Engineer: The target is the N-terminal domain-containing protein MlrC, a microcystin LR degradation protein from unclassified Acinetobacter.
Target sequence: MKKIIIAGFQHETNTFAPTKASYADFVQGGGFPPLSRGADVLKFREQNIPIGGFIQQAEQFGYQLLPVIWAGTSPSAHVEQCTYQRICDEIIASIQQHPAASGRCSVSGSAWRHGQ
Starting nanobody, numbered sequentially along the chain: QVQLQESGGGLVQAGGSLRLSCAASGSISSFNGMDWDRQAPGKQRELVATINGRGIANYADSVKGRFTISRDNAKNTVYLQMNSLKPEDTAVYYCNAGSVSSYTYFYDYWGQGTQVTVSS

This is the structural model for those sequences.
């Protein structure tokens, strides 16, 4: 059975907004579900957000899902660099723990294939 | 199992400096990242600074240019050098470390916190 990594990192930048997105904003979620890890991410399969559609599609194609993190928040100025680094580094660390997997990841609702 | 212990907090006048230390009971070379967070009374916990395993550091805008995070793998310790302190920096400061202990789970390890109080 093929394996696929599931991660969501979603933020829309409003260049006129005065306040950047902080880590606390992602924990709270704003207009999105709160930050979630592991199996809790799979609860989003029925949510009307891009990661939910991706989860449903991956299950339909028979993938074994490896859920990592969901982090989303309401539009604001761009994400603070320390917040961005912390979230991205968690996703990268999880990908590195699956080096033999045929990895497909969804970040901000986009899928990609790592170079294996 | 990793334990984190913060030290170096205290009372300091505005414009002063403090250096916080976070000692880990296990090797910090296995962590993907280490952070300092803070929580002021009545406020949410706030990410202040992060440093990854490659030594790349980043900061919240509120502390950038004043605070410096660093790590010493030989001593299993992460530091936060805080300069030009302001009353707004008054908070309990927490050390946090992240590690992937399985293919699907990222674990956060937290210290007990150290109080920093900046008087005007």
């Amino acid at each position: 059975m093929k394996k696929i990594i599931i991660a969501g990192f979603q933020h829309e930048t409003n260049t006129f907004a005065p306040t950047k997105a902080s880590y606390a904003d992602f924990v709270q979620g704003g207009g999105f579900p709160p930050l979630s890890r592991g199996a809790d991410v799979l609860k989003f399969r029925e949510q009307n957000i891009p990661i939910g559609g991706f989860i449903q599609q991956a299950e339909q194609f028979g993938y074994q899902l490896l859920p990592v993190i969901w982090a989303g928040t309401s539009p604001s100025a761009h994400v603070e660099q320390c917040t961005y680094q912390r979230i991205c580094d968690e996703i990268i660390a999880s990908i590195q723990q699956h080096p033999a997997a045929s990895g497909r990841c969804s970040v901000s609702g986009s899928a990609w294939r790592h170079g294996q | 199992q990793v334990q984190l212990q913060e030290s170096g907090g205290g009372l300091v006048q505005a414009g002063g400096s403090l250096r916080l230390s976070c000692a880990a009971s296990g090797s910090i070379s296995s962590f993907n990242g280490m952070d300092w967070d803070r929580q002021a009374p009545g406020k949410q916990r706030e990410l202040v600074a992060t440093i990854n395993g490659r030594g790349i550091a980043n900061y919240a805008d509120s502390v950038k240019g004043r605070f410096t995070i660093s790590r010493d793998n030989a001593k299993n310790t992460v530091y936060l050098q805080m300069n030009s302190l302001k009353p707004e920096d008054t908070a309990v400061y927490y050390c946090n470390a992240g590690s992937v202990s399985s293919y699907t789970y990222f674990y956060d390890y937290w210290g007990q916190g150290t109080q920093v109080t900046v008087s005007s």
Every structure and outcome discussed here is a model's computed view of the interface, not a laboratory measurement. The first variant carries D35E in CDR1, T50D in CDR2 and F106L in CDR3. How does it fare?

Analyst: The modelled interaction gets much weaker, so the starting design remains the current lead. There, Asp35 forms a salt bridge with the target's Arg86, Thr50 rests on target Cys82 and Gln85, and Phe106 only grazes Arg37 and Glu90. The variant gets no reliable placement. Glutamate keeps the charge but is longer, which may suit Arg86 less well; the three replacements can't be separated.

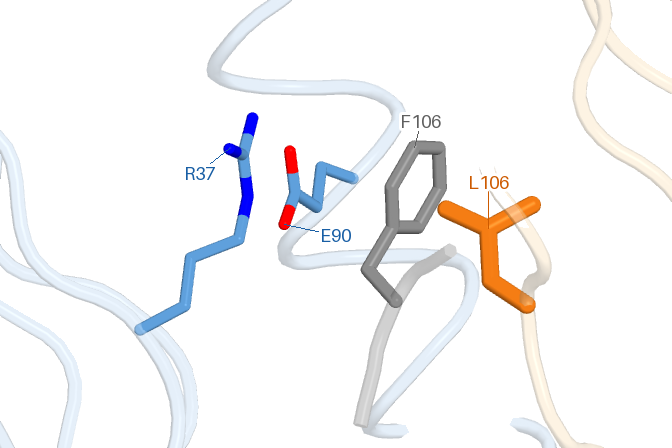
F106L near target Arg37 and Glu90, laid onto the earlier design's pose, with the old side chain gray, the new one orange and the target blue. Here and below, any dashes link polar atoms that lie close in one sampled model; the discussion ignores those that don't recur across predictions.

Engineer: What about N58S in CDR2 with S102P in CDR3?

Analyst: The modelled interaction gets stronger, and this variant becomes the current lead. Asn58 lies against the target's Gln81, Cys82 and Gln85 and hydrogen-bonds to Gln85. Ser58 keeps that bond and the contact with Gln81 and Cys82. Residue 102 goes from no lasting contact to a backbone hydrogen bond with target His98, while Val100 loses its contact with Ala93. Proline's stiffness may help hold the loop, though the gain can't be assigned to either replacement.

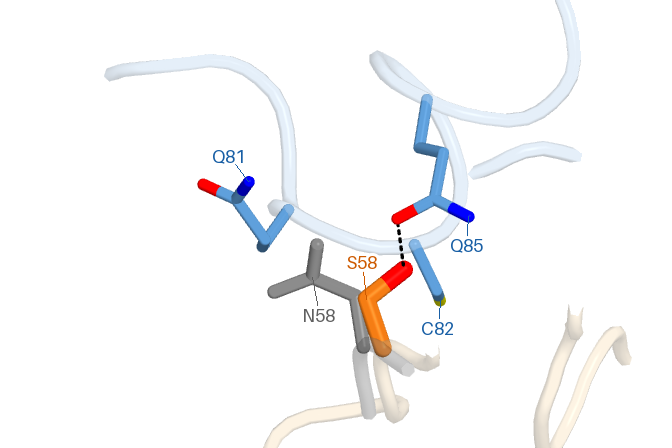
N58S beside target Gln81, Cys82 and Gln85.

Engineer: Now two neighbours in CDR3: V100Y and S101D.

Analyst: Much weaker, and the current lead stays. Its Val100 sits against the target's Ser94 and makes a backbone hydrogen bond to Gln97, while Ser101 just brushes Gln97. With both replaced, the model finds no trustworthy pose. Tyrosine is far bulkier than valine and may not fit here, but S101D could share the blame.

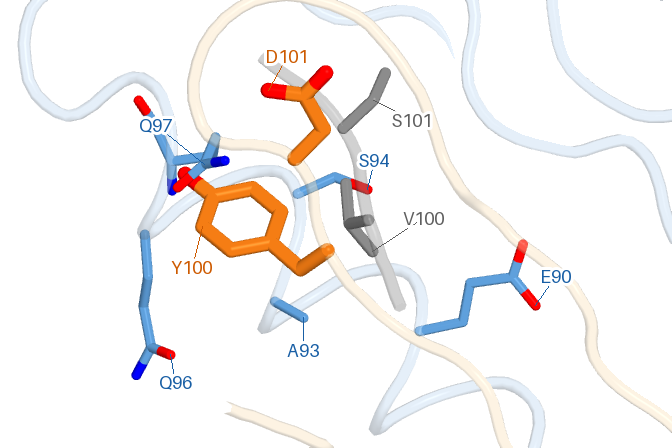
V100Y and S101D near target Glu90, Ala93, Ser94, Gln96 and Gln97, laid onto the earlier design's pose.

Engineer: The next variant joins I56S in CDR2 to T104L and F106Y in CDR3.

Analyst: The modelled interaction is essentially unchanged, and the replacements are not carried forward. Ser56 keeps the backbone hydrogen bond that Ile56 makes to target Gln85, and Tyr106 stays against Arg37 and Glu90, as Phe106 does. Thr104 only skims the target, whereas Leu104 settles on Leu66, Ser94, Gln97 and His98. The contacts don't show why that extra contact brings no overall gain.

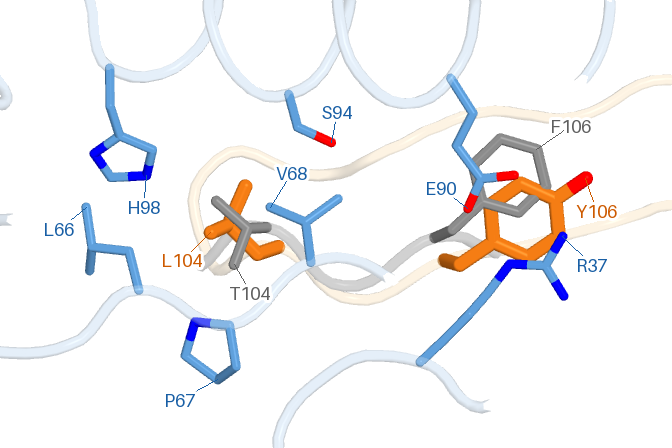
T104L and F106Y near target Arg37, Leu66, Pro67, Val68, Glu90, Ser94 and His98.

Engineer: How do D35A, N52D and Y59F do together? Position 35 is in CDR1, the others in CDR2.

Analyst: The modelled interaction gets much weaker, so the current lead stands. Ala35 loses the salt bridge to the target's Arg86, although the binder's own Asp37 picks one up. Asn52 hydrogen-bonds to target Asp89; Asp52 instead puts a second negative charge beside it, a likely source of repulsion. Thr50 also loses its contacts with Cys82 and Gln85. Residue 59 merely touches Cys82 either way.

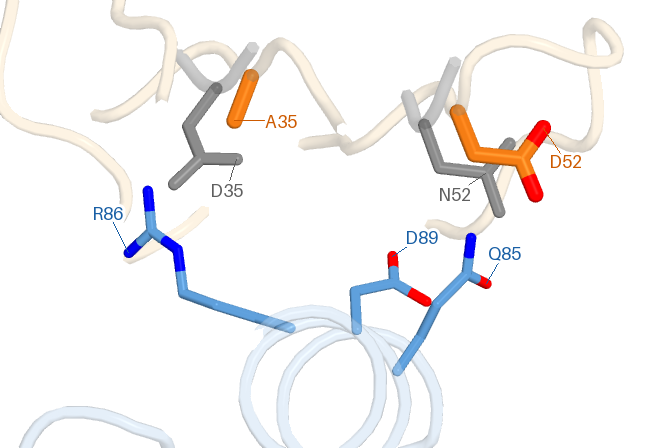
N52D and D35A near target Gln85, Arg86 and Asp89.

Engineer: And N52G with S58Y, both in CDR2, plus P102A in CDR3?

Analyst: Much weaker again; the lead is kept. At stake are Asn52's hydrogen bond to the target's Asp89, Ser58's contacts with Gln81, Cys82 and Gln85, and Pro102's backbone bond to His98. The variant has no dependable pose. Glycine has no side chain to replace asparagine's bond, which may contribute, but nothing here isolates it.

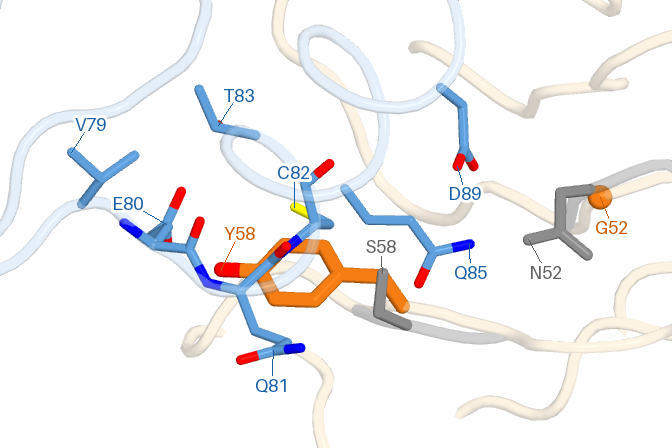
S58Y and N52G near target Val79, Glu80, Gln81, Cys82, Thr83, Gln85 and Asp89, laid onto the earlier design's pose.

Engineer: Then D35K in CDR1 and S58F in CDR2.

Analyst: The modelled interaction becomes much weaker, and the lead is unchanged. Asp35 pairs with the target's Arg86, and Ser58 hydrogen-bonds to Gln85 while resting on Gln81 and Cys82. The variant's placement can't be trusted. Lysine would set positive charge against positive charge at Arg86, a plausible reason, though S58F changes at the same time.

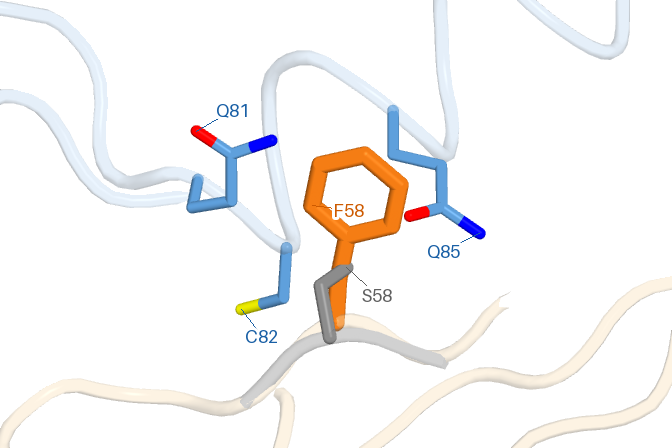
S58F near target Gln81, Cys82 and Gln85, laid onto the earlier design's pose.

Engineer: What do T50Y, S58Q and P102L give, two in CDR2 and one in CDR3?

Analyst: A much weaker modelled interaction, so none is kept. Thr50 touches the target's Cys82 and Gln85; Tyr50 reaches Gln85, Arg86 and Asp89 and gains a hydrogen bond to Asp89. Gln58 still lies on Gln81 and Cys82 but loses Ser58's hydrogen bond to Gln85. Leu102 keeps the backbone bond to His98. Meanwhile Leu47 leaves Arg86, Asn52 stops resting on Asp89, and Ile56 loses its backbone bond to Gln85. Tyrosine's bulk may be crowding these neighbours.

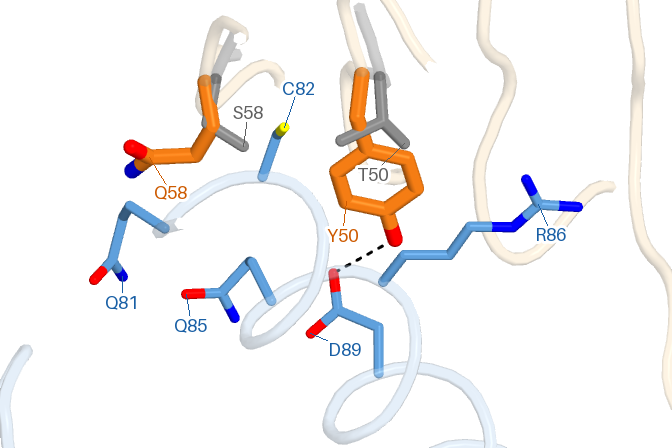
T50Y and S58Q near target Gln81, Cys82, Gln85, Arg86 and Asp89.

Engineer: Back to CDR3, with V100D and F106L.

Analyst: Much weaker, with the binder's pose shifted and the current lead retained. Val100 rests on the target's Ser94 and bonds through its backbone to Gln97; Asp100 only grazes Gln97. Phe106 lies on Arg37 and Glu90, while Leu106 touches Glu90 and Ala93 and leaves Arg37. Losing the aromatic ring beside Arg37 may matter, but V100D is an equally open explanation.

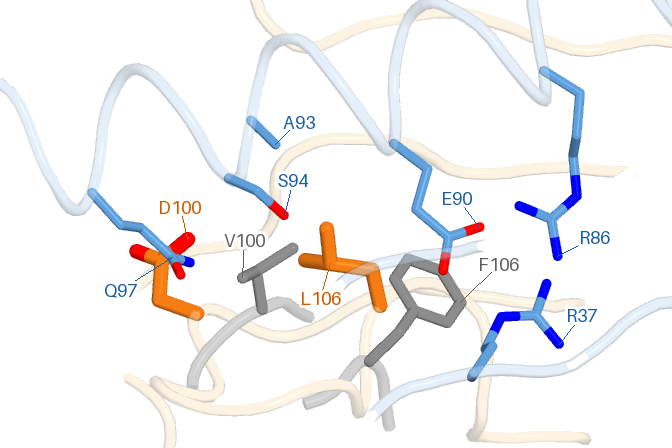
F106L and V100D near target Arg37, Arg86, Glu90, Ala93, Ser94 and Gln97.

Engineer: D35E in CDR1, N52D in CDR2 and T104F in CDR3: what happens?

Analyst: The modelled interaction gets much weaker, and the lead holds. The lead has Asp35 paired with the target's Arg86, Asn52 bonded to Asp89, and Thr104 skimming Leu66, Pro67, Val68 and His98. No convincing pose emerges for the variant. As before, aspartate at 52 would probably meet repulsion from Asp89, but its share of the loss is unknown.

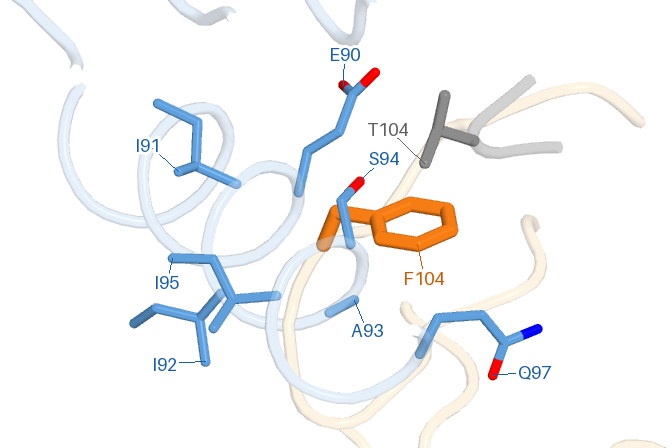
T104F near target Glu90, Ile91, Ile92, Ala93, Ser94, Ile95 and Gln97, laid onto the earlier design's pose.

Engineer: Next is I51V in CDR2 with S101V and Y105L in CDR3.

Analyst: Much weaker, and the current lead remains. Ile51 and Ser101 each just brush the target's Gln97 or Gln85: Ile51 meets Gln85, Ser101 meets Gln97. Val51 loses its touch, Val101 grazes His98 instead, and residue 105 has no lasting contact before or after. The whole pose shifts, and such small local changes don't explain so large a loss.

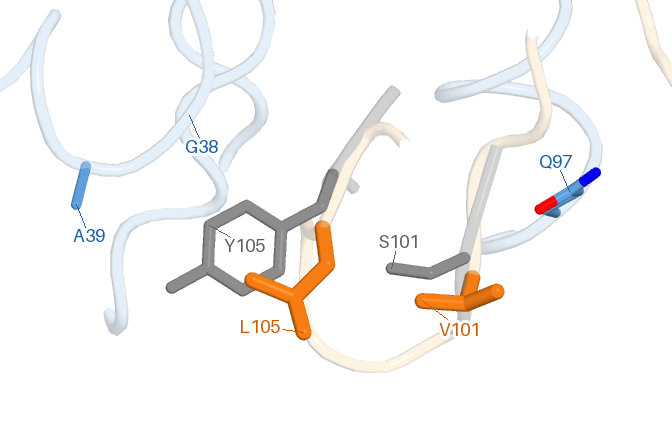
S101V and Y105L near target Gly38, Ala39 and Gln97.

Engineer: How about N32S in CDR1 with I51A and A57G in CDR2?

Analyst: The modelled interaction gets weaker, plainly but less drastically than in the preceding variant, so the lead stays. Asn32 rests on the target's Ala93, while Ser32 only grazes Ala93 and Asp89. Residues 51 and 57 brush Gln85 before and after. Asn52, though not replaced, loses its hydrogen bond to Asp89. Serine's smaller size may explain the thinner contact at Ala93, but the overall loss belongs to the trio.

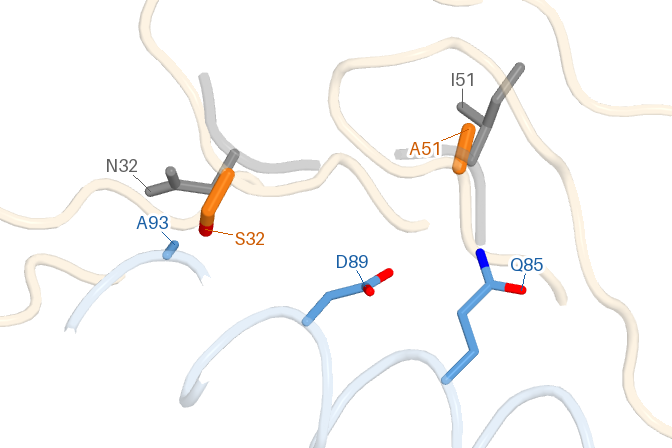
N32S and I51A near target Gln85, Asp89 and Ala93.

Engineer: I56T in CDR2 with T104L and Y105P in CDR3?

Analyst: Essentially no change, so the current lead is kept. Thr56 preserves the backbone hydrogen bond to the target's Gln85, perhaps because that bond doesn't rely on the side chain. Leu104 finds no steady partner this time, where Thr104 at least skims Leu66 and its neighbours. Residue 105 is without lasting contact in both.

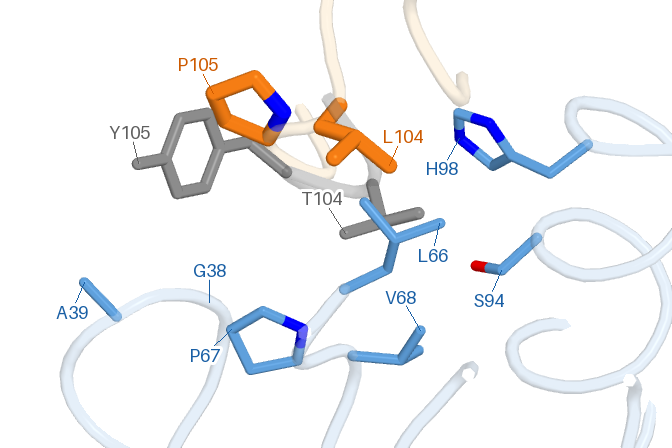
T104L and Y105P near target Gly38, Ala39, Leu66, Pro67, Val68, Ser94 and His98.

Engineer: Now N52H and Y59N in CDR2, with P102Q in CDR3.

Analyst: Much weaker; the lead doesn't change. Asn52's hydrogen bond to the target's Asp89 and Pro102's backbone bond to His98 are the main contacts involved, since Tyr59 only touches Cys82. The model can't place the variant with confidence. Histidine is larger than asparagine and may fit poorly beside Asp89, though any of the three could be responsible.

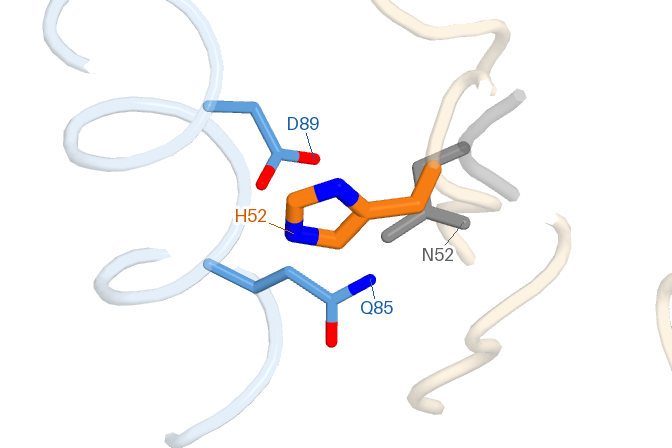
N52H near target Gln85 and Asp89.

Engineer: And S58T in CDR2 with P102I and T104D in CDR3?

Analyst: The modelled interaction gets much weaker, leaving the lead in place. Ser58 bonds to the target's Gln85, Pro102 bonds through its backbone to His98, and Thr104 skims Leu66, Pro67, Val68 and His98. The variant yields no reliable pose. A charged aspartate probably suits the greasy Leu66 to Val68 stretch badly, but the replacements can't be untangled.

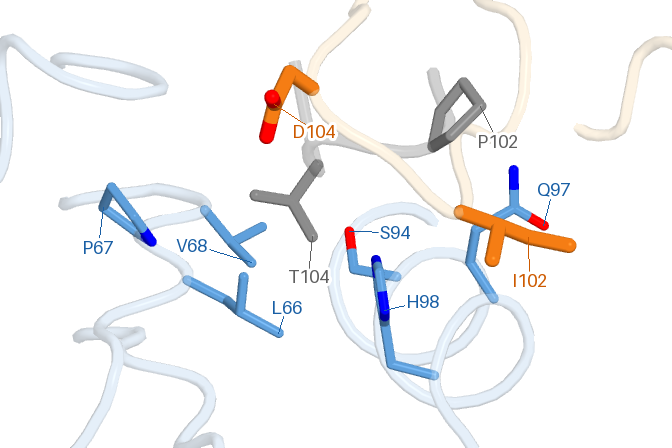
T104D and P102I near target Leu66, Pro67, Val68, Ser94, Gln97 and His98, laid onto the earlier design's pose.

Engineer: What of Y59R in CDR2 and D108N in CDR3?

Analyst: The modelled interaction stays about level, and the lead is not replaced. Arg59 touches the target's Cys82 as lightly as Tyr59. Asp108 only grazes Arg37 and Arg86 in the lead, whereas Asn108 hydrogen-bonds to Arg86. Tyr105 gains contact with Ala39, but Phe106 moves off Arg37. These gains and losses may simply offset each other.

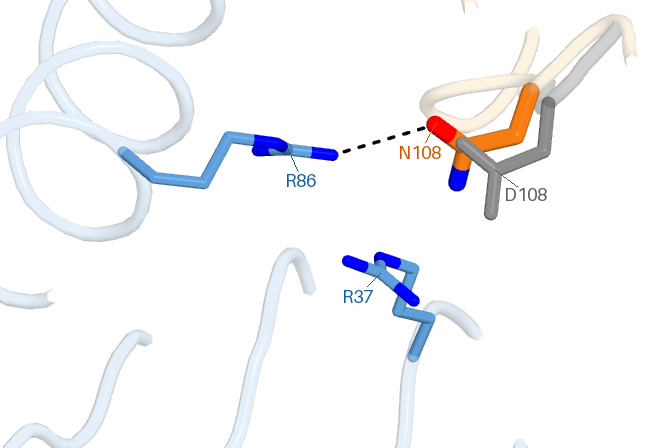
D108N near target Arg37 and Arg86.

Engineer: Consider I56T in CDR2 with F106Y in CDR3.

Analyst: No real change, so the current lead stands. Thr56 again keeps the backbone bond to the target's Gln85. Tyr106 holds Phe106's place on Arg37 and Glu90 and adds a hydrogen bond to Arg86, which tyrosine's hydroxyl makes possible. Val100 also regains Ala93. Why these additions don't strengthen the prediction is unclear from the contacts.

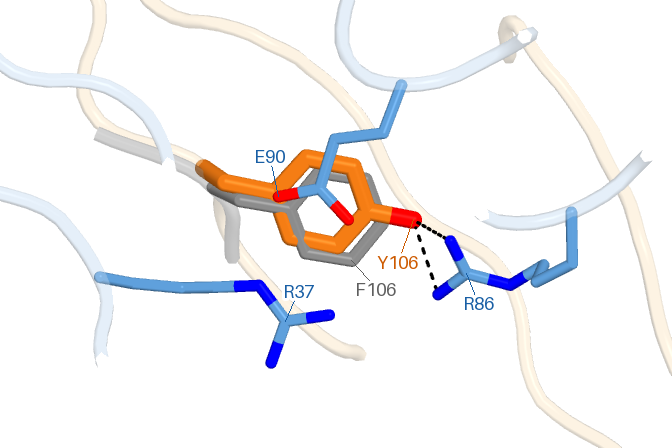
F106Y near target Arg37, Arg86 and Glu90.

Engineer: Three CDR3 replacements now: G98Y, S101T and F106Y.

Analyst: The modelled interaction gets stronger, and this becomes the current lead. Gly98 has no lasting contact, while Tyr98 lies against the target's Arg86, where an aromatic ring can pair well with a positive charge. Tyr106 keeps Arg37 and Glu90 and bonds to Arg86; Val100 regains Ala93. Thr101 still only brushes Gln97. F106Y brought no gain alongside I56T, so G98Y is a likely contributor, but S101T isn't ruled out.

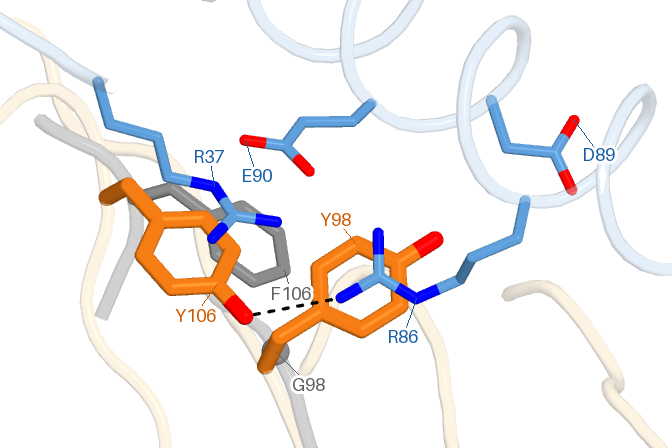
F106Y and G98Y near target Arg37, Arg86, Asp89 and Glu90.

Engineer: On that lead, what do I56S in CDR2 and T104L and Y105R in CDR3 do?

Analyst: The modelled interaction gets stronger again, and the variant takes over as the current lead. Ser56 retains the backbone bond to the target's Gln85. Thr104 has no steady contact, while Leu104 nestles against Ile5, Leu66, Ser94 and His98, probably helped by greasy contact with the first two. Arg105 gives up Tyr105's contact with Gly38, and Val100 loses Ala93. T104L brought no gain in two earlier combinations, so its benefit may depend on its companions.

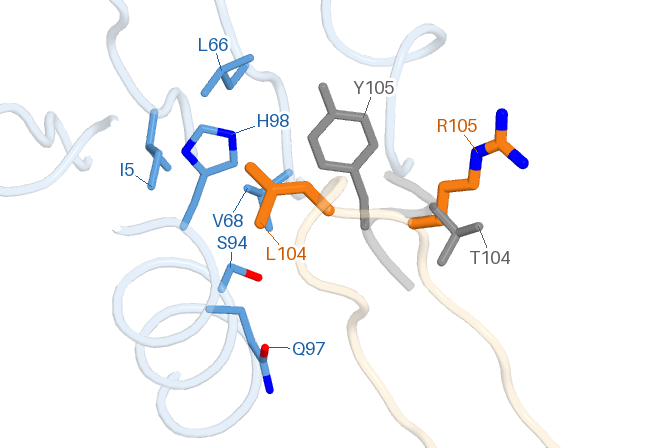
T104L and Y105R near target Ile5, Leu66, Val68, Ser94, Gln97 and His98, with the old binder laid onto the new pose.

Engineer: Which design is best overall?

Analyst: That last variant. Its modelled interaction is much stronger than the starting design's, and its predicted interface is confident. Whether it binds in reality is unknown.
Best design: QVQLQESGGGLVQAGGSLRLSCAASGSISSFNGMDWDRQAPGKQRELVATINGRGSASYADSVKGRFTISRDNAKNTVYLQMNSLKPEDTAVYYCNAYSVTPYLRYYDYWGQGTQVTVSS

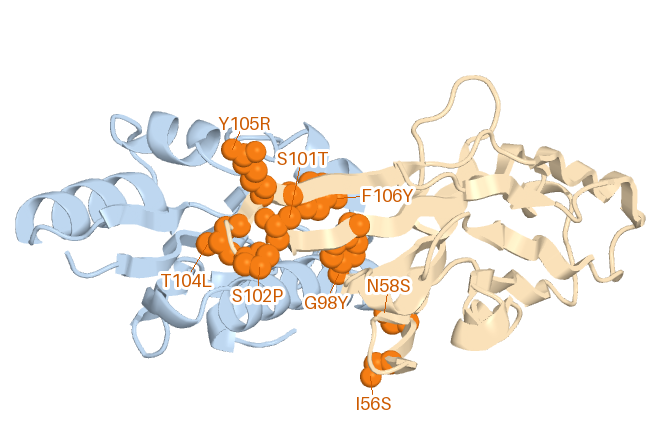
The whole final complex, with the target pale blue, the binder pale orange and the side chains that differ from the start shown as orange spheres.

Engineer: What, then, does this target want from a binder?

Analyst: The predictions favor a binder that answers the charges on the target's helices. Asp35 belongs opposite Arg86: glutamate, alanine and lysine there all appear in much weaker variants, always in company. Asn52 suits Asp89, and an added negative charge there is best avoided. Position 58 favors a small polar serine over tyrosine, phenylalanine, glutamine or threonine, and threonine at 50 looks safer than aspartate or tyrosine, again with the doubt that comes from combined replacements.

In CDR3, the predictions favor aromatic side chains at 98 and 106, near Arg86, Arg37 and Glu90. Leucine at 106 appears only in much weaker variants. Position 100 favors compact, greasy valine over tyrosine or aspartate. Leucine at 104 can use the greasy patch of Ile5 and Leu66, but only one combination turns it into a gain. Proline at 102 is favored over the alternatives tried, though none was tested alone.

Position 56 is tolerant, since its contact runs through the backbone. Asp61, which pairs with target Lys20, and Leu47, which rests on Tyr23, Cys82 and Arg86, were never varied; keeping them is the cautious choice.